# Designing an antibody against a helix-turn-helix domain

The target is a protein containing a cro/C1-type helix-turn-helix domain, a compact fold often used to bind DNA.

Target sequence: MKNRVKEFRIEYGITQQELADKVSVSSRTIISLEKQKYNPSVLLAYKIASVFNLSIEETFIFDEDDK

The binder is an antibody Fv, made of heavy chain (HC) and light chain (LC) variable domains.

Starting sequences: VH: QVQLVQSGAEVKKPGSSVKVSCKASGGSADVNNIGWVRQAPGQGLEWVGSVGGPEFFANYARKFQGRVTITADKSSNIAYMELTSLRFEDTAVYYCARLSSLSLRKRGGRGYRWMDVWGQGTTVTVSS VL: QSALTQPPSASGSPGQSVTISCTGTYNDDDGDIIFSWYQQHAGKVPKLMIFEDNKRASGVPDRFSGSKSGNTASLTVSGLQAEDEADYYCSSFDDSTLFFVFGGGTKLTVL

Predicted structure:
Amino acid sequence: MKNRVKEFRIEYGITQQELADKVSVSSRTIISLEKQKYNPSVLLAYKIASVFNLSIEETFIFDEDDK
Amino acid sequence: QVQLVQSGAEVKKPGSSVKVSCKASGGSADVNNIGWVRQAPGQGLEWVGSVGGPEFFANYARKFQGRVTITADKSSNIAYMELTSLRFEDTAVYYCARLSSLSLRKRGGRGYRWMDVWGQGTTVTVSS
Amino acid sequence: QSALTQPPSASGSPGQSVTISCTGTYNDDDGDIIFSWYQQHAGKVPKLMIFEDNKRASGVPDRFSGSKSGNTASLTVSGLQAEDEADYYCSSFDDSTLFFVFGGGTKLTVL
Repeated sequence: MKNRVKEFRIEYGITQQELADKVSVSSRTIISLEKQKYNPSVLLAYKIASVFNLSIEETFIFDEDDK
Repeated sequence: QVQLVQSGAEVKKPGSSVKVSCKASGGSADVNNIGWVRQAPGQGLEWVGSVGGPEFFANYARKFQGRVTITADKSSNIAYMELTSLRFEDTAVYYCARLSSLSLRKRGGRGYRWMDVWGQGTTVTVSS
Repeated sequence: QSALTQPPSASGSPGQSVTISCTGTYNDDDGDIIFSWYQQHAGKVPKLMIFEDNKRASGVPDRFSGSKSGNTASLTVSGLQAEDEADYYCSSFDDSTLFFVFGGGTKLTVL
């Protein structure tokens, strides 16, 4: 599963640590997620998207291979 | 054509403060993402900090944390850098630059930036 | 967290090619360093030459080229001309902290 978290975080103007604090995870979790190495839980995906006032589908990209 | 025009040279005493302005003009110019770089005489480029995003969050290099404040005023299209408790080693040319992104990224837009437009520089001299 | 190391000087004769290196130090095993290059003539403002490792900024002659291998970027100036005498800085953007990092700069002399 791909995501646009890094793009939106940088446009929003916050560090990885600041995003991690806002969604109550470690900065390591945000780092792994932005490197496309981590599939978040539905709850975490919702929290992240909510920081940017976006839907989960706007922030996380599902393609035909994510069945 | 985007231009960044900075305020004029300043001579300051140690312990005082300086506030440098950077006005964006031309084209679709704005101050949504402005970085500050300084260069002491005969030295290299040094990152000071930036302001950006819809909330105008600032980020400061550790060396300047506690002494620098970087802001932007969207209505006037001016960004500012204020440096307090000036020391002799703060003597430098201070540049503002536009932080560019997204222009060459593939779909999904990656978080890389570069400085494509530079202000003319503001010389700050700290002397007694 | 990265530091960028450049040689302090480089030189070449007119018409030759000169390559300036820039090596990053990285603590993150998964990150790629993405480089930009800036030219600064004496007494002038810096000018963007190369971004995203190998892309020339608008108006930059094609005799300027950038490349990257591992954590080392290279700026190559071919067909060296007197006007190329300047300081050259590599830079990277730390997308974790939103900081820019600059190399120490390389003074290019045309002999």

Numbering runs sequentially along each chain, and residues without an HC or LC label belong to the target. The site centers on the helix carrying Lys6, Arg9, Ile10 and Tyr12, and continues through the loop at Gly13 and Ile14 to Gln16. Initially, CDR-H2 lies against Tyr12 and Ile14, CDR-H3 reaches Ile10, and CDR-L3 extends from Lys6 to Gln16.

All structures and binding effects here are model predictions, so experiments might show something different. Each design is built on, and compared with, the best so far, called the incumbent.

## Contacts near Tyr12, Glu7 and Lys35

The first design, HC Phe57→Leu, is predicted to diminish binding. The original CDR-H2 ring rests on Tyr12 and Ile14, whereas the leucine design cannot be placed reliably on the target. Leucine is also hydrophobic, so the flat shape of the ring may be what counts.

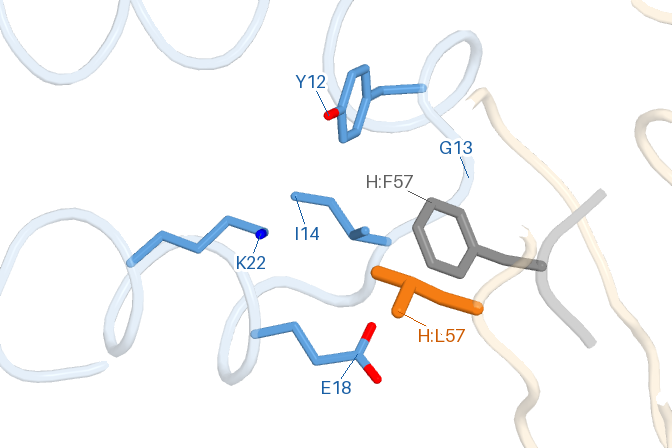
HC Phe57→Leu near Tyr12, Ile14 and Lys22, with the old side chain in gray, the new one in orange and target residues in blue. These views use one predicted model apiece and draw its polar contacts as dashes; some don't hold up in repeat predictions, and the text doesn't count them.

HC Gly108→Leu, in CDR-H3, is also predicted to diminish binding. The glycine only grazes Arg4 and Glu7, and with leucine the complex has no dependable structure. Glycine permits backbone angles that other residues resist, which could matter even where contact is sparse.

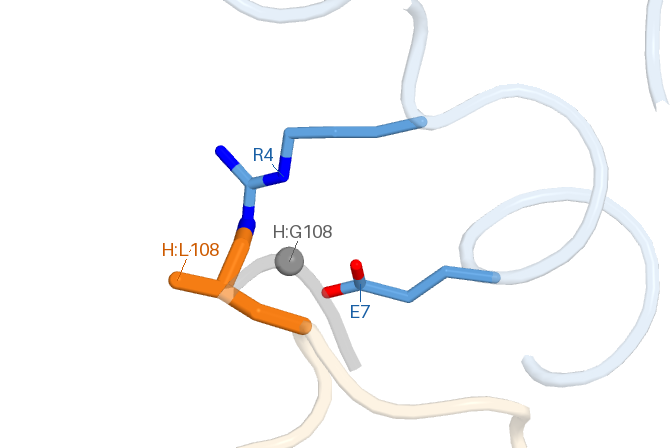
HC Gly108→Leu beside Arg4 and Glu7.

With LC Asp28→Glu, predicted binding stays about level. Both acids sit in CDR-L1 at the fringe of Lys35, so the extra methylene preserves the charge without creating a firm contact. The starting design remains the incumbent.

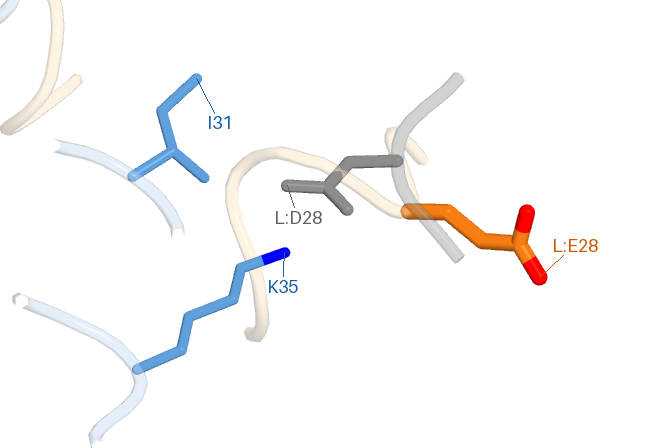
LC Asp28→Glu with Ile31 and Lys35.

## CDR-L3 against Lys6 and Gln16

Weaker binding is predicted for LC Asp95→Tyr. The aspartate lies against Lys6 and forms a salt bridge with it, while its backbone hydrogen-bonds to Arg9. Tyrosine removes the negative charge and adds bulk, either of which might explain why the binding geometry becomes uncertain.

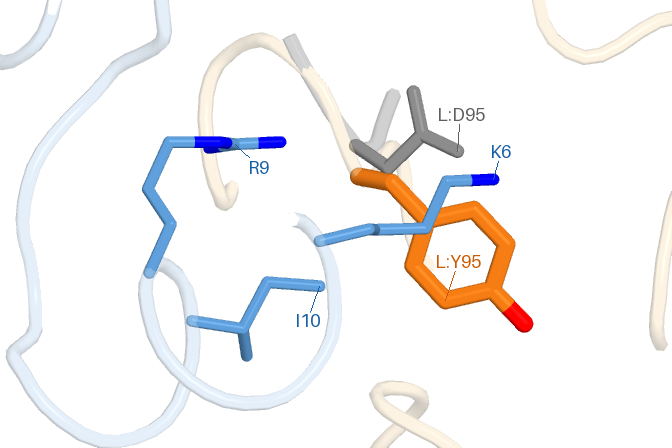
LC Asp95→Tyr among Lys6, Arg9 and Ile10.

One position along, LC Ser96→Tyr is predicted to diminish binding. Serine nestles against Gln16, making one hydrogen bond between the two backbones and another besides. The tyrosine design has no trustworthy pose, perhaps because a large ring prevents such a close approach.

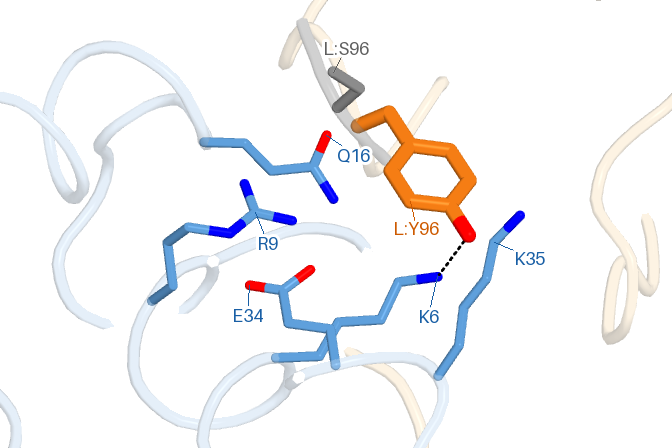
LC Ser96→Tyr with Lys6, Arg9, Gln16, Glu34 and Lys35.

LC Ser96→His likewise lowers predicted binding. Histidine is smaller than tyrosine and could in principle hydrogen-bond to Gln16, yet the placement of the antibody is again unresolved. Polarity apparently does not make up for the size of a ring.

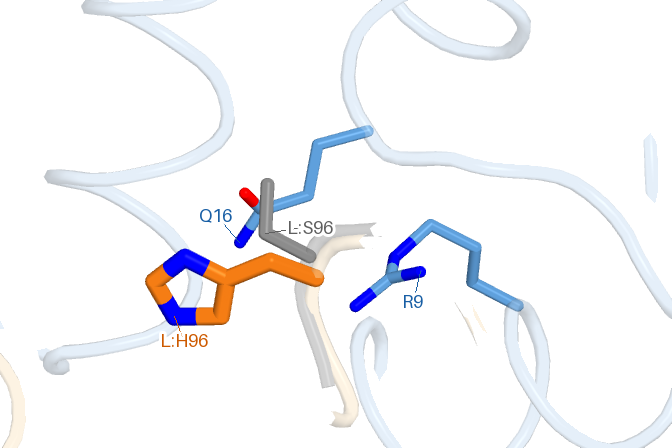
LC Ser96→His next to Arg9 and Gln16.

LC Ser96→Ala is predicted to boost binding, and this design becomes the incumbent. Alanine keeps the backbone hydrogen bond and the packing against Gln16, while giving up serine's additional hydrogen bond. Together, the three substitutions suggest that a close backbone fit matters more than the hydroxyl. A polar group must shed water to enter an interface, and its hydrogen bond does not always repay that cost.

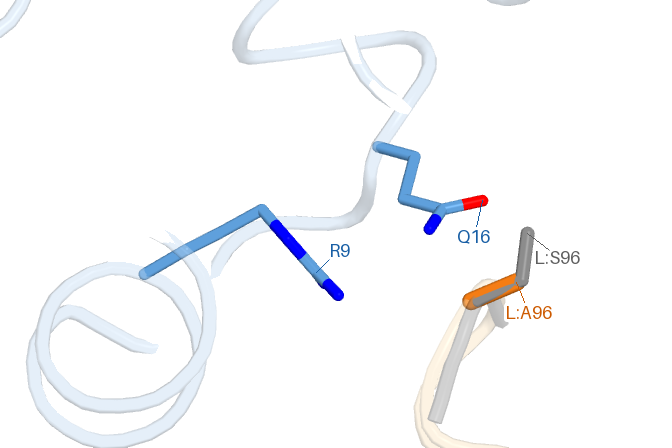
LC Ser96→Ala next to Arg9 and Gln16.

## Along the stretch from Lys6 to Ile14

HC Phe57→Tyr leaves predicted binding essentially unchanged, so the incumbent stands. The ring still covers Tyr12 and Ile14, and the new hydroxyl allows a hydrogen bond to Lys22. That bond brings no evident gain, possibly because water serves the lysine equally well.

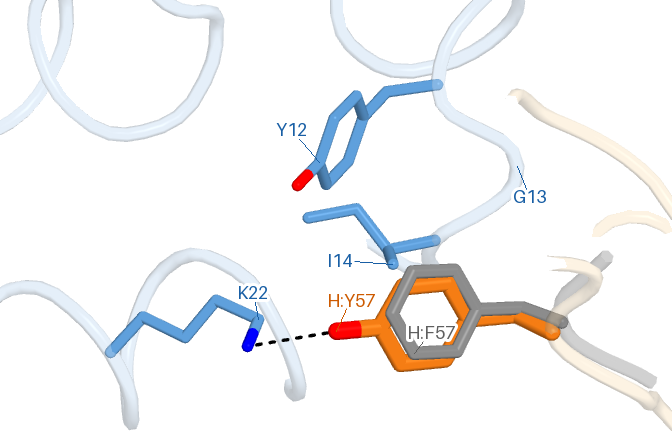
HC Phe57→Tyr with Tyr12, Gly13, Ile14 and Lys22.

LC Asp95→Val is predicted to diminish binding. Valine is close to aspartate in size but cannot form the salt bridge to Lys6, and no convincing complex emerges. Since both a small and a large neutral residue fare poorly, the lost charge is the likeliest shared cause.

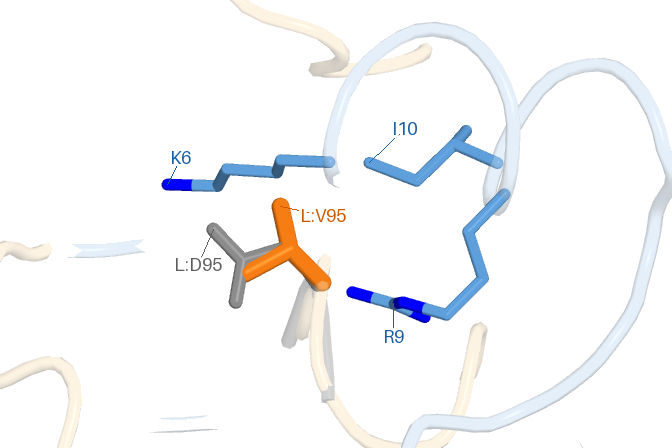
LC Asp95→Val among Lys6, Arg9 and Ile10.

For HC Gly53→Leu, the prediction is sharply diminished binding. This CDR-H2 glycine skims Glu11, Tyr12 and Gly13, and the leucine design lacks a well-defined pose. There may be no room for a side chain here, or the loop may need glycine to hold its shape.

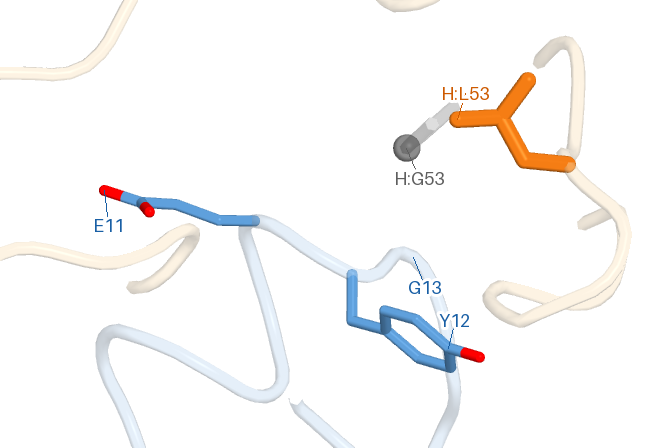
HC Gly53→Leu, with the variant laid onto the earlier design's pose near Glu11, Tyr12 and Gly13.

HC Arg113→Tyr, in CDR-H3, is predicted to diminish binding as well. In the incumbent, the arginine lies against Ile10 and hydrogen-bonds to its backbone. With tyrosine the docking is uncertain, and a rigid ring plausibly cannot copy arginine's combination of a flexible stalk and a hydrogen-bonding tip.

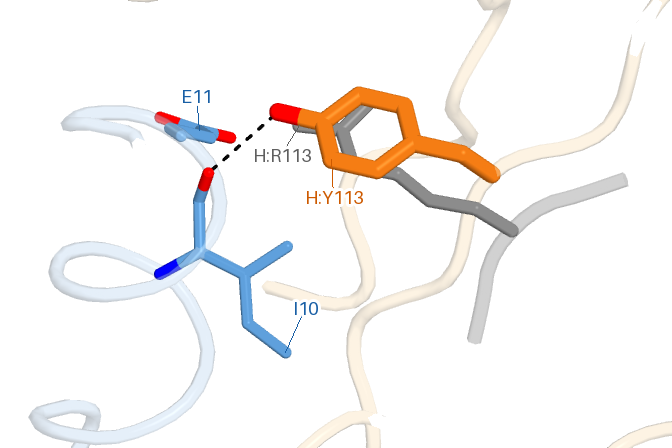
HC Arg113→Tyr beside Ile10 and Glu11.

HC Phe57→His makes little difference to predicted binding and is not carried forward. Histidine keeps the contact with Ile14 but loses the one with Tyr12. Phenylalanine, tyrosine and histidine thus perform alike where leucine falls short, which points to a preference for a flat aromatic ring.

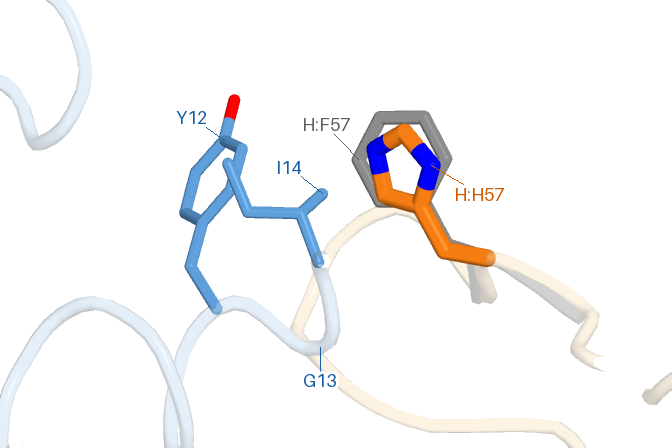
HC Phe57→His with Tyr12, Gly13 and Ile14.

## CDR-H3 and the CDR1 loops

HC Ser101→Leu is predicted to boost binding greatly, giving a new incumbent. Neither serine nor leucine touches the target consistently, and the differences appear elsewhere in CDR-H3. HC Leu102 now settles against Glu7 and Ile10, while HC Arg113 loses both its packing and its hydrogen bond with Ile10. HC Arg107 also comes near Arg4, a normally unfavorable pairing of like charges.

The mutation probably acts by reshaping the loop, bringing a hydrophobic partner to Ile10. Notice that the HC Arg113 contacts turn out to be dispensable in this arrangement.

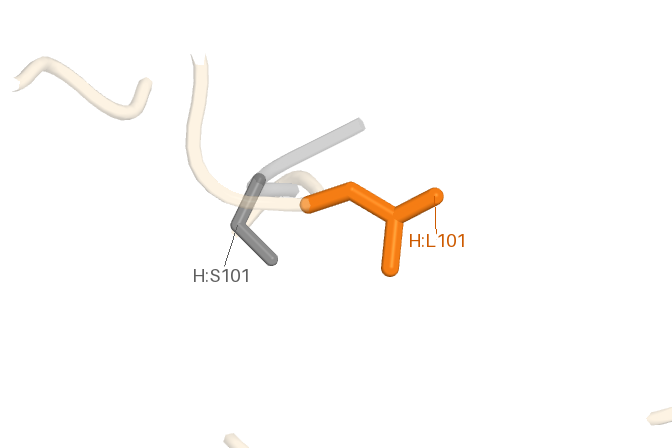
HC Ser101→Leu, with no target residue close enough to be drawn.

On this background, HC Gly108→Ile is predicted to diminish binding. The glycine now brushes Lys6, Glu34, Lys35 and Gln36, whereas isoleucine lies against Ile61. HC Leu101 gains contact with Glu11, HC Arg113 recovers its hold on Ile10, and HC Arg107 leaves Arg4. However, HC Leu102 loses Glu7 and Ile10. The new contacts seem poor compensation for undoing the incumbent's loop arrangement.

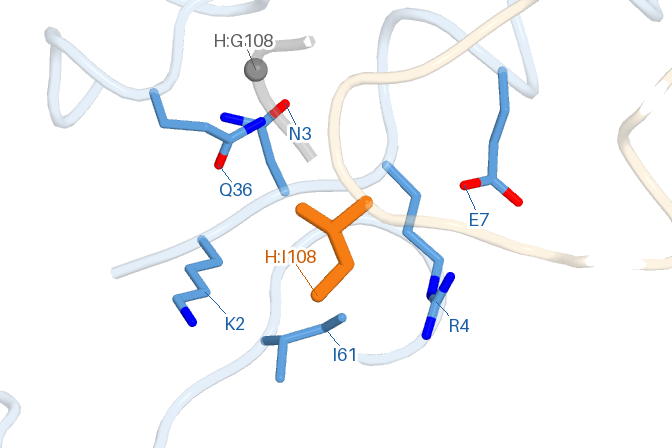
HC Gly108→Ile, with the old binder laid onto the new pose near Lys2, Arg4, Glu7, Gln36 and Ile61.

The next design combines HC Leu104→Ile, HC Gly111→Ala and LC Asp29→Pro. Together they are predicted to boost binding, and all three pass into the new incumbent. In CDR-H3, HC Leu104 only grazes Lys6 and Glu7, while the isoleucine packs against Glu7. HC Ala111 similarly turns a glancing contact with Lys6 into real packing. Both target residues have carbon stalks beneath their charged tips, which suit nonpolar neighbors.

In CDR-L1, the proline gives up the faint contact of LC Asp29 with Lys35, and LC Asp28 gains a salt bridge to that lysine, perhaps because the loop stiffens. HC Glu55 meanwhile loses a hydrogen bond to Tyr12. Because the mutations arrive together, none can be credited individually.

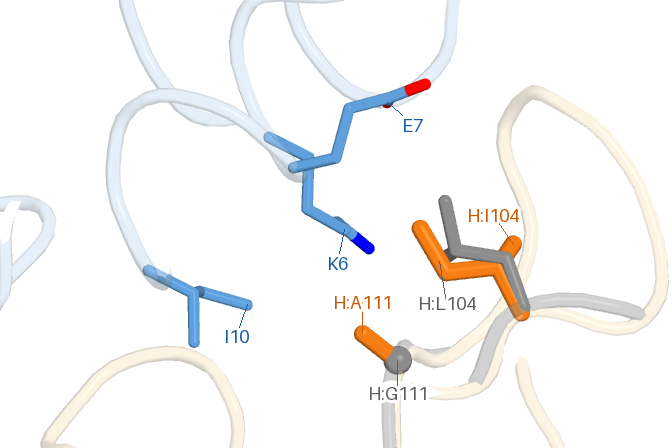
HC Leu104→Ile and HC Gly111→Ala with Lys6, Glu7 and Ile10.

Predicted binding is about the same after HC Asp30→Asn, and the incumbent is retained. Neither residue makes a lasting target contact from this CDR-H1 position, so removing the charge appears to matter little.

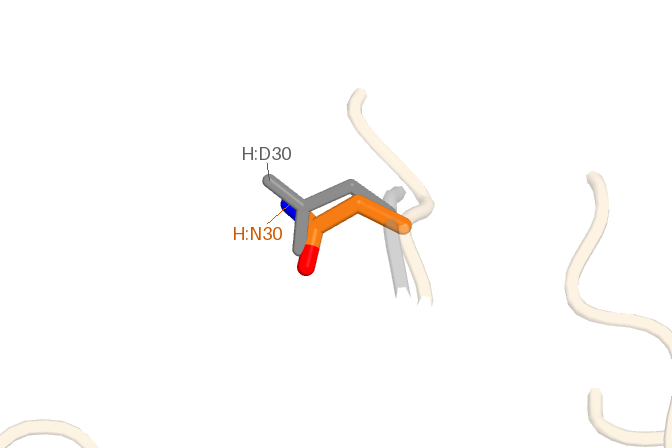
HC Asp30→Asn, with no target residue near enough to be shown.

HC Gly108→Ile, now made on the updated incumbent, is again predicted to diminish binding. Glycine lightly touches Lys6 and Glu34 through Gln36, but isoleucine only grazes Gln36. Its neighbor HC Arg107 loses its packing against Lys2 and Gln36. New contacts of HC Phe57 with Gly13 and LC Asp30 with Lys35 evidently do not offset the change. Bulky substitutions at HC position 108 fare poorly on every background tried, consistent with a loop that needs glycine's small size or flexibility.

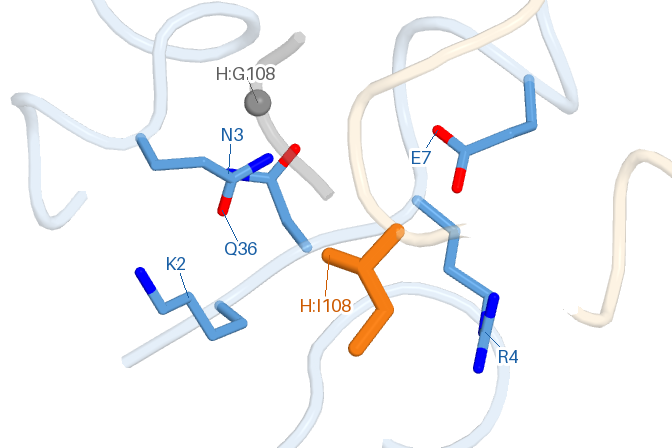
HC Gly108→Ile, with the old binder laid onto the new pose near Lys2, Asn3, Arg4, Glu7 and Gln36.

## The whole interface

The best design overall carries HC Ser101→Leu, HC Leu104→Ile, HC Gly111→Ala, LC Asp29→Pro and LC Ser96→Ala. It is predicted to bind far better than the starting antibody, with a confidently modelled interface.

Final sequences: VH: QVQLVQSGAEVKKPGSSVKVSCKASGGSADVNNIGWVRQAPGQGLEWVGSVGGPEFFANYARKFQGRVTITADKSSNIAYMELTSLRFEDTAVYYCARLSLLSIRKRGGRAYRWMDVWGQGTTVTVSS VL: QSALTQPPSASGSPGQSVTISCTGTYNDPDGDIIFSWYQQHAGKVPKLMIFEDNKRASGVPDRFSGSKSGNTASLTVSGLQAEDEADYYCSSFDDATLFFVFGGGTKLTVL

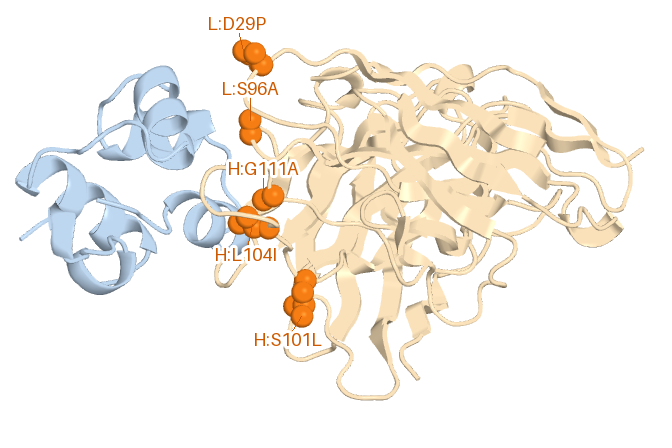
The whole final complex, with the target in pale blue, the binder in pale orange and side chains that differ from the start as orange spheres.

The predictions favor a binder that covers this target's hydrophobic patch and meets the surrounding lysines with acids. Ile10 is enclosed by HC Leu102, LC Phe93 and LC Leu98, the last also reaching Gly13 and Ile14. Tyr12 meets HC Pro54, HC Glu55 and HC position 57, where an aromatic ring is preferred. LC Asp95 pairs with Lys6, LC Asp28 with Lys35, and LC Asp30 with both Lys35 and Lys37.

Close fit matters too. Gln16 favors a small residue at LC position 96, with alanine the best tried. Leucine at HC position 101 appears to help indirectly, by positioning CDR-H3. HC Ile104 and HC Ala111 supply nonpolar packing against Glu7 and Lys6, though their support comes only from a combined design.

The changes to avoid, according to these predictions, are bulky replacements for HC Gly53 or HC Gly108, rings at LC position 96, neutral substitutes for LC Asp95, leucine at HC position 57, and tyrosine at HC position 113, at least while that arginine contacts Ile10.